Substitutions in a nanobody designed against a bovine lipoyl-binding domain

A loop proline, contacted by all three complementarity-determining regions (CDRs) of the starting nanobody, distinguished the site examined here. The target was the lipoyl-binding domain of the dihydrolipoyllysine-residue acetyltransferase component of the Bos taurus pyruvate dehydrogenase complex. All structures and binding effects were computed rather than measured, and may be mistaken.

Target sequence: HMQVLLPALSPTMTMGTVQRWEKKVGEKLNEGDLLAEIETDKATIGFEVQEEGYLAKILIPEGTRDVPLGTPLCIIV

Starting binder, a 122-residue VHH: DVQLVESGGGLVQPGGSLRLSCAASGFTFSDYLMGWFRQAPGKEREFIGAISPDGSIKWYAYSEKGRFTISRDNSKNTLYLQMNSLRPEDTAVYYCAAIKLSDGSYGGYDYWGQGTLVTVSS

Co-folded model of the target and the binder:
């Protein structure tokens, strides 16, 4: 399994907001699927899986503000 | 010691395509998340996208969705950015950057390249 960590999404970013999850826990993931949207003060950033798998757990619920970089967002299997 | 060297920039017409490369040395490339940023004259450096160490997760700024594709080849220690449908607004110096992610907080990217200039001229 793999944890997806919130990376630095700007040179100065220290926190982001998990705006929306596009997949539900237990859902199969296919290459290219959008998992979630992260809001920053400058942009909306999405992230996508590049391999098949399953969304095993959401660690940071949608709507959570001020999530520090490096925080595990979800677990994929 | 550590080097990130971008290449592939140049002059291109609107609607054109370019493929940028970032050659890495001096660290274990496959342990690092890699990112692309750009900086237009008089503007702040902005995030384009990032790719996880094993390539399994990609992050994209929505403004560039569908036009730019980030990829990596860990056997060649090289990061790529494929840019399609280029516009004059894409004119900027493009930088690659590397960060070793772990649990917990940390500052921004650990290493930066010197940049490669992309000019999109109508």
């Amino acid at each position: 399994h793999m944890q997806v960590l919130l990376p630095a999404l700007s040179p100065t970013m220290t926190m982001g907001t998990v705006q929306r999850w596009e997949k539900k826990v237990g859902e199969k993931l296919n290459e290219g699927d959008l998992l979630a949207e992260i809001e920053t003060d400058k942009a909306t950033i999405g992230f996508e899986v590049q391999e098949e798998g399953y969304l095993a757990k959401i660690l940071i619920p949608e709507g959570t503000r001020d999530v520090p970089l490096g925080t595990p967002l979800c677990i994929i299997v | 010691d550590v080097q990130l060297v971008e290449s592939g920039g140049g002059l291109v017409q609107p609607g054109g395509s370019l493929r940028l490369s970032c050659a890495a040395s001096g660290f274990t490339f496959s342990d690092y998340l890699m990112g692309w940023f750009r900086q237009a004259p008089g503007k702040e450096r902005e995030f384009i996208g990032a790719i996880s160490p094993d390539g399994s997760i990609k992050w994209y700024a929505y403004s560039e969705k569908g036009r730019f594709t980030i990829s990596r080849d860990n056997s060649k220690n090289t990061l790529y950015l494929q840019m399609n449908s280029l516009r004059p607004e894409d004119t900027a110096v493009y930088y690659c950057a590397a960060i070793k992610l772990s649990d917990g907080s940390y500052g921004g990217y650990d290493y930066w390249g010197q940049g490669t200039l992309v000019t999109v001229s109508s």

Numbering ran sequentially along each chain and followed no antibody scheme. In the starting model, binder Ser56, Lys58, Tyr60 and Tyr62 formed backbone hydrogen bonds with target Gln50, Glu48, Gly46 and Thr44, respectively, in the manner of paired strands. All substitutions were made in the binder, and each candidate was built from and compared with the reference, the best design at that point.

Computed binding for p.Lys58Trp was essentially unaltered, and the starting design remained the reference. Like lysine, tryptophan at this CDR2 position formed a backbone hydrogen bond with target Glu48 and lay against Gln50. It also rested on Glu48, while binder Tyr60 gained contacts with target Gly46 and Phe47 and a hydrogen bond to Glu48. The additions brought no evident benefit, suggesting that position 58 contributed mainly through its backbone.

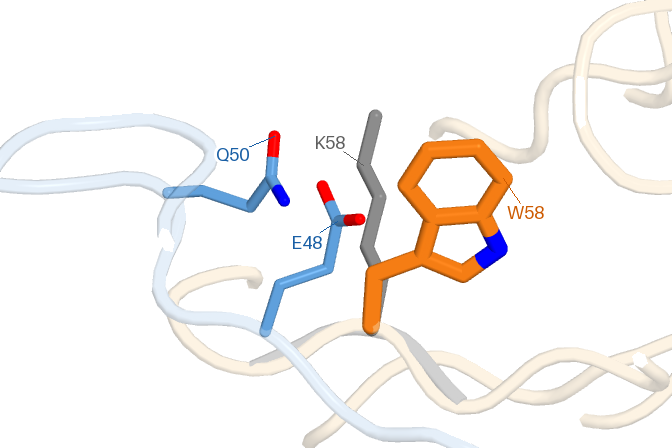
Close-up of p.Lys58Trp with target Glu48 and Gln50, showing the old side chain in gray, the new one in orange and target residues in blue. These views use one predicted model apiece and draw its polar contacts as dashes; the text goes by what most predictions agree on, which may be fewer bonds.

Given p.Lys58Asn + p.Trp59Asp, expected binding was greatly diminished, and the pair was discarded. Binder Trp59, also in CDR2, had covered a hydrophobic patch of target Val4, Leu6, Pro7, Leu9, Ile45, Phe47 and Leu73. The candidate could not be placed reliably, so its new contacts were unknown. A small, charged aspartate would suit that patch poorly, although its effect was not separated from that of Asn58.

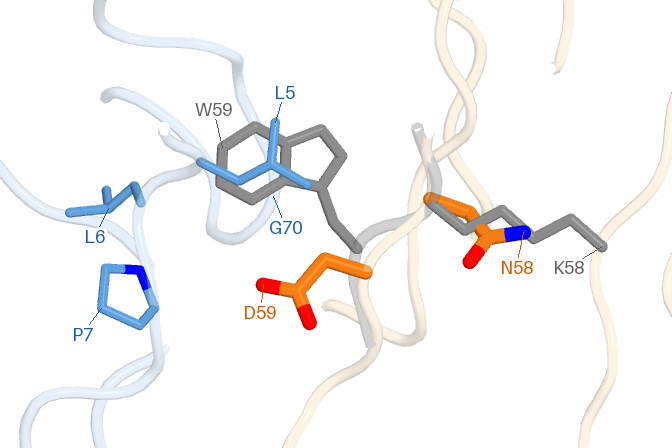
The p.Lys58Asn + p.Trp59Asp pair with target Leu5, Leu6, Pro7 and Gly70, the old binder superimposed on the new pose.

When p.Ile57His was introduced, predicted binding was severely weakened, and isoleucine was retained. This CDR2 side chain had nestled against target Met2, Val4, Phe47 and Val49, whereas histidine yielded no dependable complex. Its flat, polar ring was probably a poor replacement for a branched hydrocarbon among these nonpolar residues.

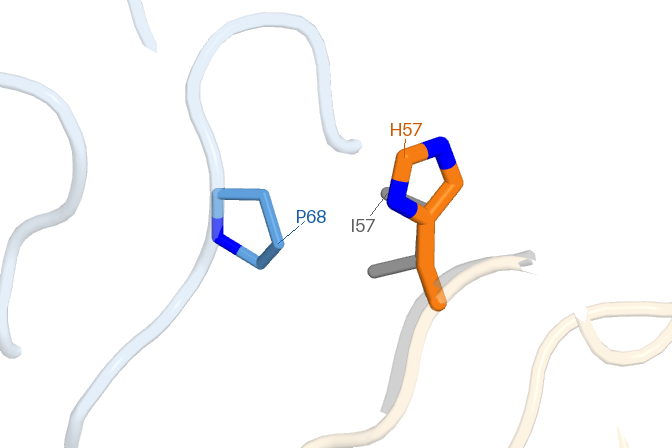
The p.Ile57His substitution with target Pro68, the old binder superimposed on the new pose.

Modelled affinity after p.Ser105Met stood far below that of the reference, which was kept. Binder Ser105, in CDR3, had made no persistent contact with the target, and the methionine variant had no trustworthy placement. The contacts did not explain the loss.

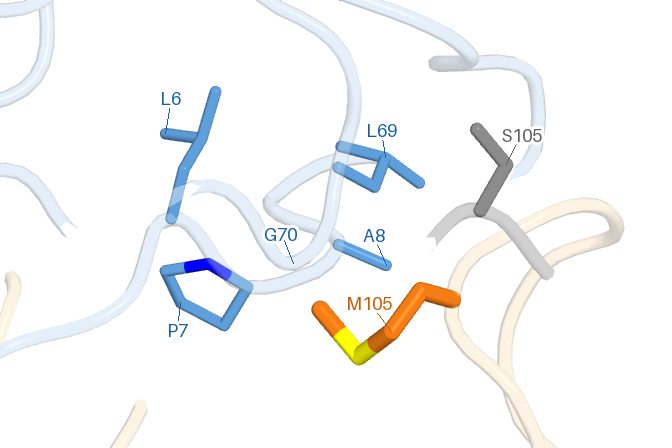
The p.Ser105Met substitution with target Leu6, Pro7, Ala8, Leu69 and Gly70, the old binder overlaid on the new pose.

The candidate p.Trp59Ser + p.Tyr106Met was a large predicted regression and was set aside. It removed both the indole from the hydrophobic patch and a CDR3 ring that had rested on target Leu69 and Gly70, leaving the binding geometry uncertain. Serine could cover little of the surface vacated by tryptophan, but either substitution might have contributed.

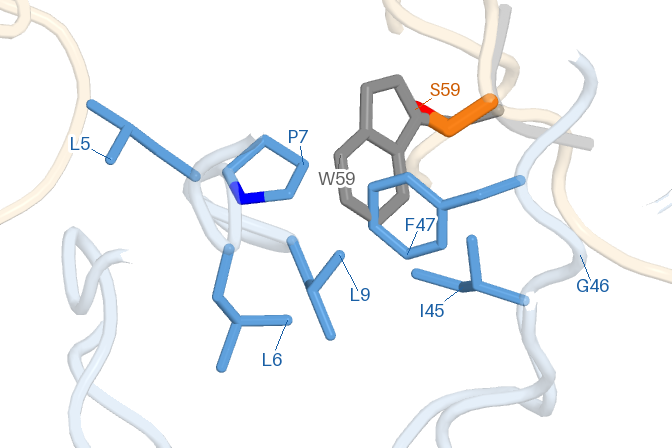
The p.Trp59Ser substitution with target Leu5, Leu6, Pro7, Leu9, Ile45, Gly46 and Phe47.

With p.Gly55Thr + p.Trp59Val in place, the binder was predicted to hold the target far more loosely, and neither change was kept. Binder Gly55 in CDR2 had only grazed target Gln50, and no reliable contacts could be assigned to the new residues. Valine preserved nonpolar character at position 59 but was plausibly too small, while replacing glycine might also have strained the loop.

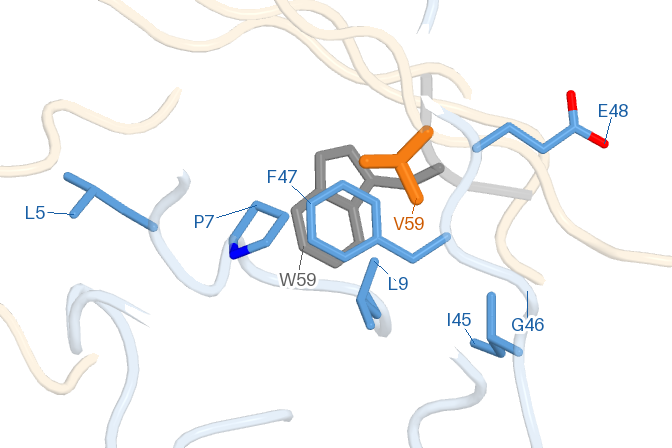
The p.Trp59Val substitution with target residues including Pro7, Leu9, Ile45 and Phe47.

Much weaker binding was computed for p.Ser56Glu + p.Trp59Gln, so the reference stood. Binder Ser56 had bonded to target Gln50 through its backbone, which glutamate could in principle also do, but the candidate had no well-defined arrangement on the target. Exchanging the indole for a polar amide seemed the likelier cause, though the pair did not establish this.

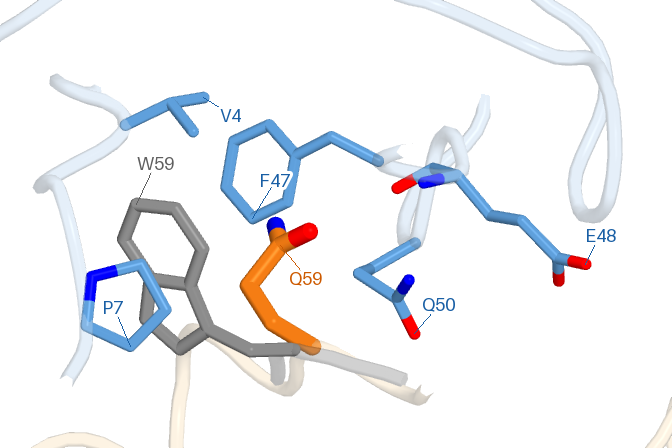
The p.Trp59Gln substitution with target Val4, Pro7, Phe47, Glu48 and Gln50, the old binder overlaid on the new pose.

Given p.Trp59Ala alone, expected binding was sharply diminished, and tryptophan was retained. Reducing the side chain to a methyl group removed the ring that had reached from target Pro7 and Leu9 to Ile45 and Phe47, and no credible complex remained. This candidate isolated position 59 and suggested that losing the indole could have sufficed to impair the earlier pairs.

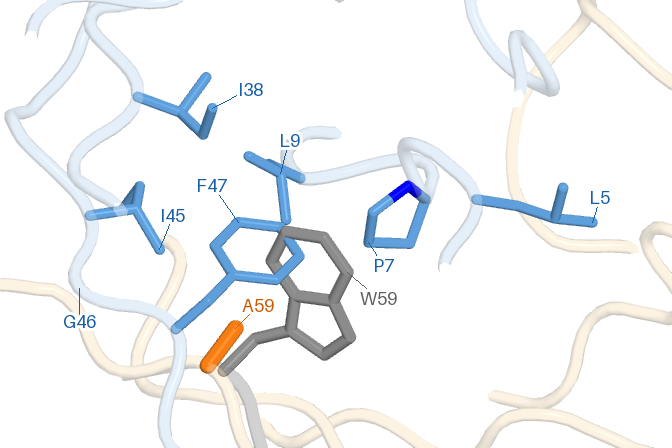
The p.Trp59Ala substitution with target residues including Pro7, Leu9, Ile38, Ile45 and Phe47.

When p.Ile57Lys was introduced, modelled binding was greatly weakened, and the change was rejected. The contacts of isoleucine with target Met2, Val4, Phe47 and Val49 gave way to an uncertain placement. Burying a charged amine there would be costly, so this result, like that for histidine, pointed to a need for a nonpolar side chain.

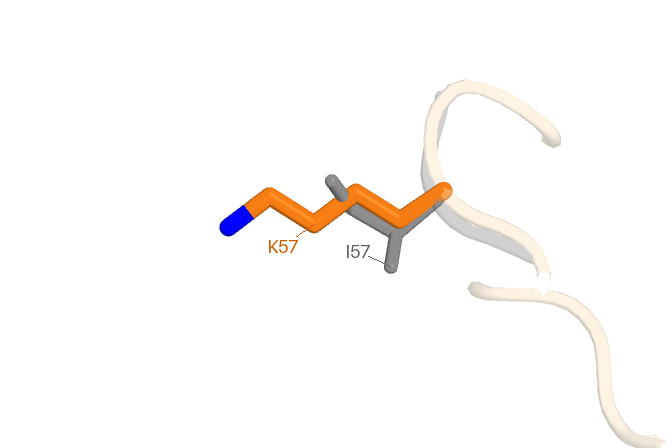
The p.Ile57Lys substitution, the old binder superimposed on the new pose, with no target residue near enough to be drawn.

Predicted affinity after p.Tyr106Arg stood slightly above that of the reference, and this candidate became the new reference. Tyrosine had lain against target Leu69 and Gly70, whereas arginine only brushed Leu69. Binder Tyr60 also lost its contact with target Glu48. The sparser contacts did not account for the small gain, but the aromatic ring at position 106 appeared dispensable.

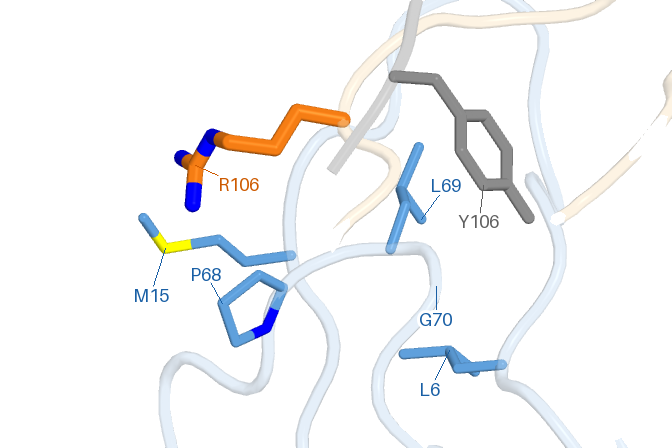
The p.Tyr106Arg substitution with target Leu6, Met15, Pro68, Leu69 and Gly70.

The candidate p.Asp103Val was a predicted improvement and was carried forward together with Arg106. Both the old and the new CDR3 side chain rested on target Pro72, and binder Tyr60 regained its contact with target Glu48. Valine probably matched the hydrocarbon ring of proline better than did a carboxylate, which is costly to withdraw from water.

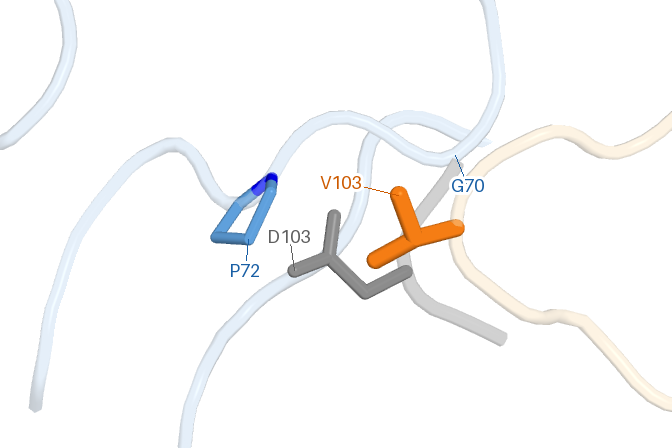
The p.Asp103Val substitution with target Gly70 and Pro72.

Once p.Ile99Leu + p.Gly107Ser was made in CDR3, the binder was predicted to hold the target more tightly, and both substitutions entered the reference. Binder Ile99 had lacked a stable target contact, but leucine, which branches farther from the backbone, reached target Pro7. Binder Gly107 had lightly touched target Ala8 and Leu69, and serine kept only the marginal Leu69 contact. Either the added proline contact or a less flexible loop might have helped, and neither substitution could be credited alone.

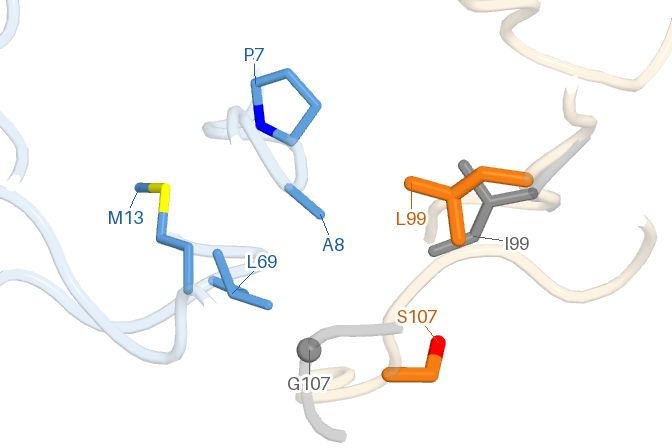
The p.Ile99Leu + p.Gly107Ser pair with target Pro7, Ala8, Met13 and Leu69.

Computed binding for p.Ile57Lys, now made in the updated reference, was again far weaker, and the candidate was dropped. Isoleucine had still occupied the cluster around target Val4 and Phe47, and lysine again left the complex unresolved. The changes in CDR3 evidently could not compensate for this disruption of CDR2.

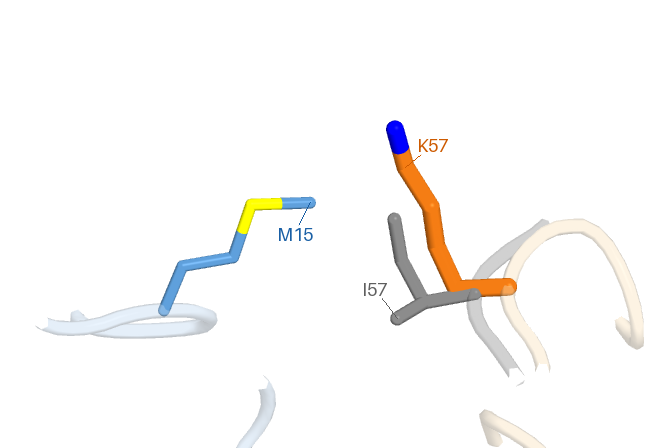
The p.Ile57Lys substitution with target Met15, the old binder overlaid on the new pose.

Given p.Ile57Lys + p.Gly104Asp, expected binding was severely diminished, and the reference was unchanged. Besides the hydrophobic contacts of Ile57, the reference had a backbone hydrogen bond from Gly104 in CDR3 to target Gly70. Neither replacement could be located with confidence. Because Lys57 alone had caused a large loss, the effect of Asp104 remained unknown.

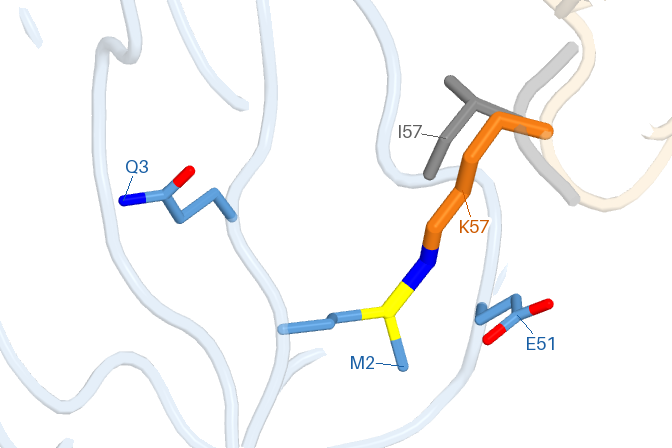
The p.Ile57Lys substitution with target Met2, Gln3 and Glu51, the old binder overlaid on the new pose.

When the reversion p.Val103Asp was introduced, predicted binding was slightly weakened, so valine stayed. In this reference valine contacted target Leu5 as well as Pro72, while aspartate kept only Pro72. The effect was smaller than that of the forward substitution but supported the same preference for a nonpolar residue.

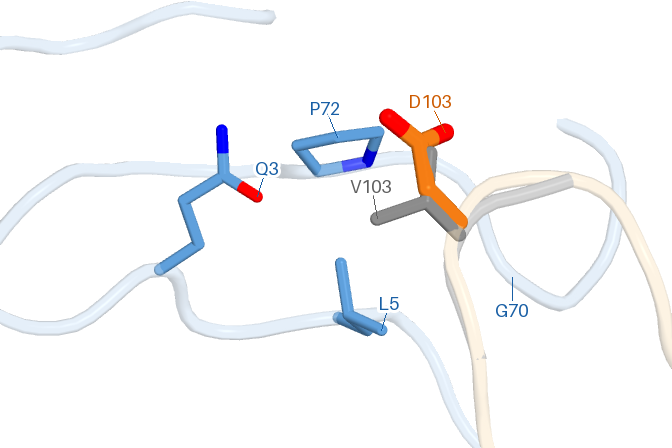
The p.Val103Asp substitution with target Gln3, Leu5, Gly70 and Pro72.

Modelled affinity after p.Ser105Tyr stood below that of the reference, and serine was retained. Serine had skimmed target Leu69 and Gly70, whereas tyrosine leaned on Pro68. Binder Arg106 gained a firmer contact with target Leu69, and binder Tyr60 lost its contact with target Glu48. Together with the methionine result, this suggested that bulk at position 105 disturbed the fit of CDR3 even when it offered a new contact.

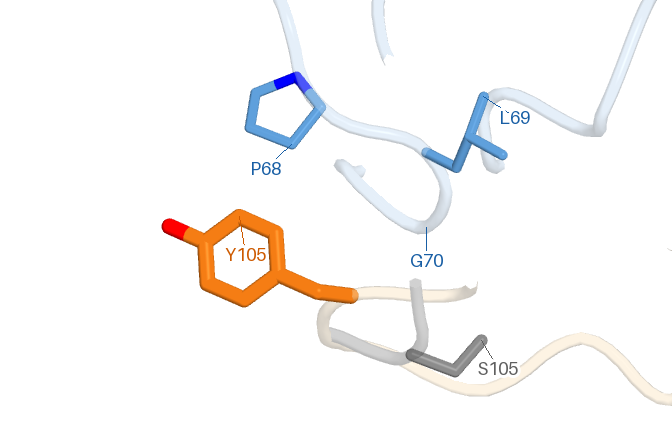
The p.Ser105Tyr substitution with target Pro68, Leu69 and Gly70.

The candidate p.Leu33Glu showed essentially no predicted change from the reference and was not adopted. Glutamate at this CDR1 position met target Pro7 as leucine had. Binder Ser105 gained a contact with target Leu69, while binder Tyr60 and Leu99 lost theirs with target Glu48 and Pro7, respectively. The charge may have been tolerated because the methylene groups could touch the proline while the carboxylate stayed in solvent.

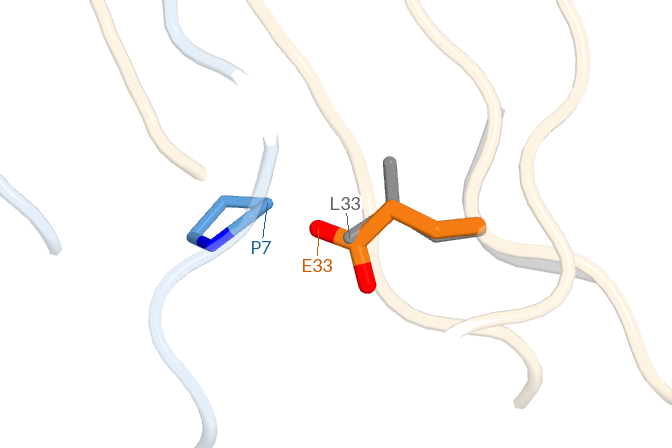
The p.Leu33Glu substitution with target Pro7.

With p.Ile57Lys + p.Gly104Asn in place, the binder was expected to hold the target much more loosely, and the pair was discarded. No reliable structure showed what became of the hydrophobic contacts at position 57 or the backbone bond to target Gly70. Lysine was again a sufficient explanation, leaving tolerance for asparagine undetermined.

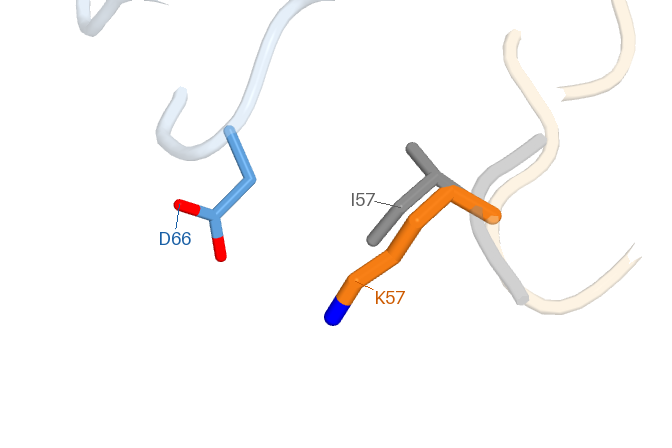
The p.Ile57Lys substitution with target Asp66, the old binder superimposed on the new pose.

Computed binding for p.Leu99Thr was about the same, and leucine remained in the reference. Threonine gave up the contact with target Pro7, while binder Tyr60 gained contacts with target Leu34, Gly46 and Phe47. Either these changes offset one another or the contact between Leu99 and the proline contributed little.

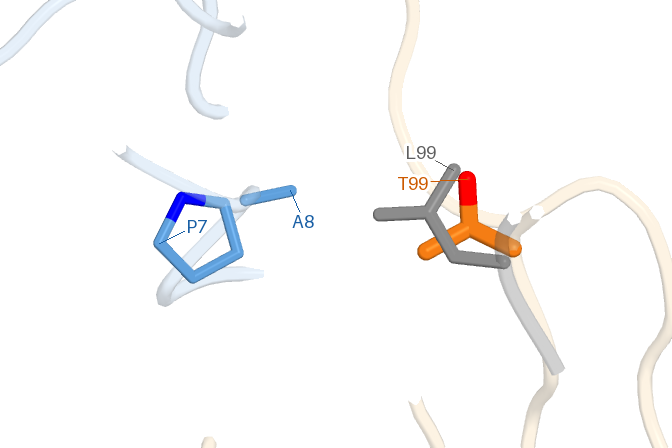
The p.Leu99Thr substitution with target Pro7 and Ala8.

The best design overall carried p.Ile99Leu + p.Asp103Val + p.Tyr106Arg + p.Gly107Ser, all in CDR3. It was predicted to bind far better than the starting design, and its interface was modelled with confidence.

Final sequence: DVQLVESGGGLVQPGGSLRLSCAASGFTFSDYLMGWFRQAPGKEREFIGAISPDGSIKWYAYSEKGRFTISRDNSKNTLYLQMNSLRPEDTAVYYCAALKLSVGSRSGYDYWGQGTLVTVSS

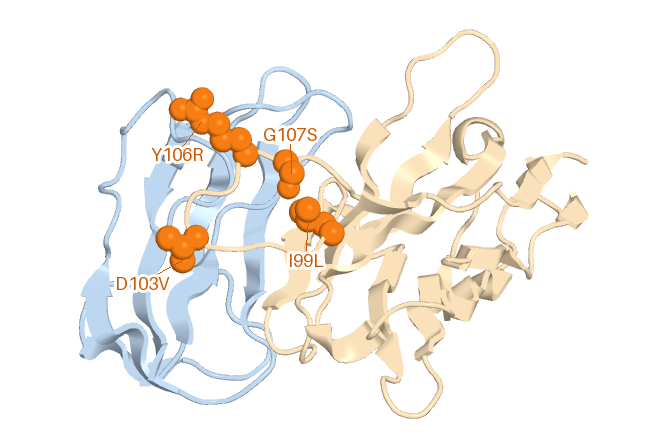
The whole final complex, with the target in pale blue, the binder in pale orange and the side chains that differ from the start as orange spheres.

Taken together, the predictions favored a binder anchored by two hydrophobic CDR2 side chains: a large aromatic Trp59 across target Val4, Pro7, Leu9, Ile45, Phe47 and Leu73, and an aliphatic Ile57 against target Met2, Val4, Phe47 and Val49. Backbone hydrogen bonds from binder Ser56, Lys58 and Tyr60 flanked these anchors. The final model also retained framework contacts with target Leu9, Ser10, Pro11 and Ile45, and a salt bridge from binder Glu44 to target Lys42, although no candidate tested them.

In CDR3, the predictions favored a nonpolar Val103 beside target Leu5 and Pro72 and a small residue at position 105, with a slight preference for arginine over tyrosine at 106. Leu99 and Ser107 were favored as a pair, although threonine served about as well at 99. Binder Leu101 lay against target Leu5 and Pro7, and binder Gly104 and Tyr109 bonded to the target backbone at Gly70 and Ala8, but their individual contributions were not isolated. Binder positions 33 and 58 each tolerated a very different side chain without gain. The changes to avoid, according to the predictions, were smaller or polar replacements for Trp59, polar or charged replacements for Ile57, and bulky replacements for Ser105.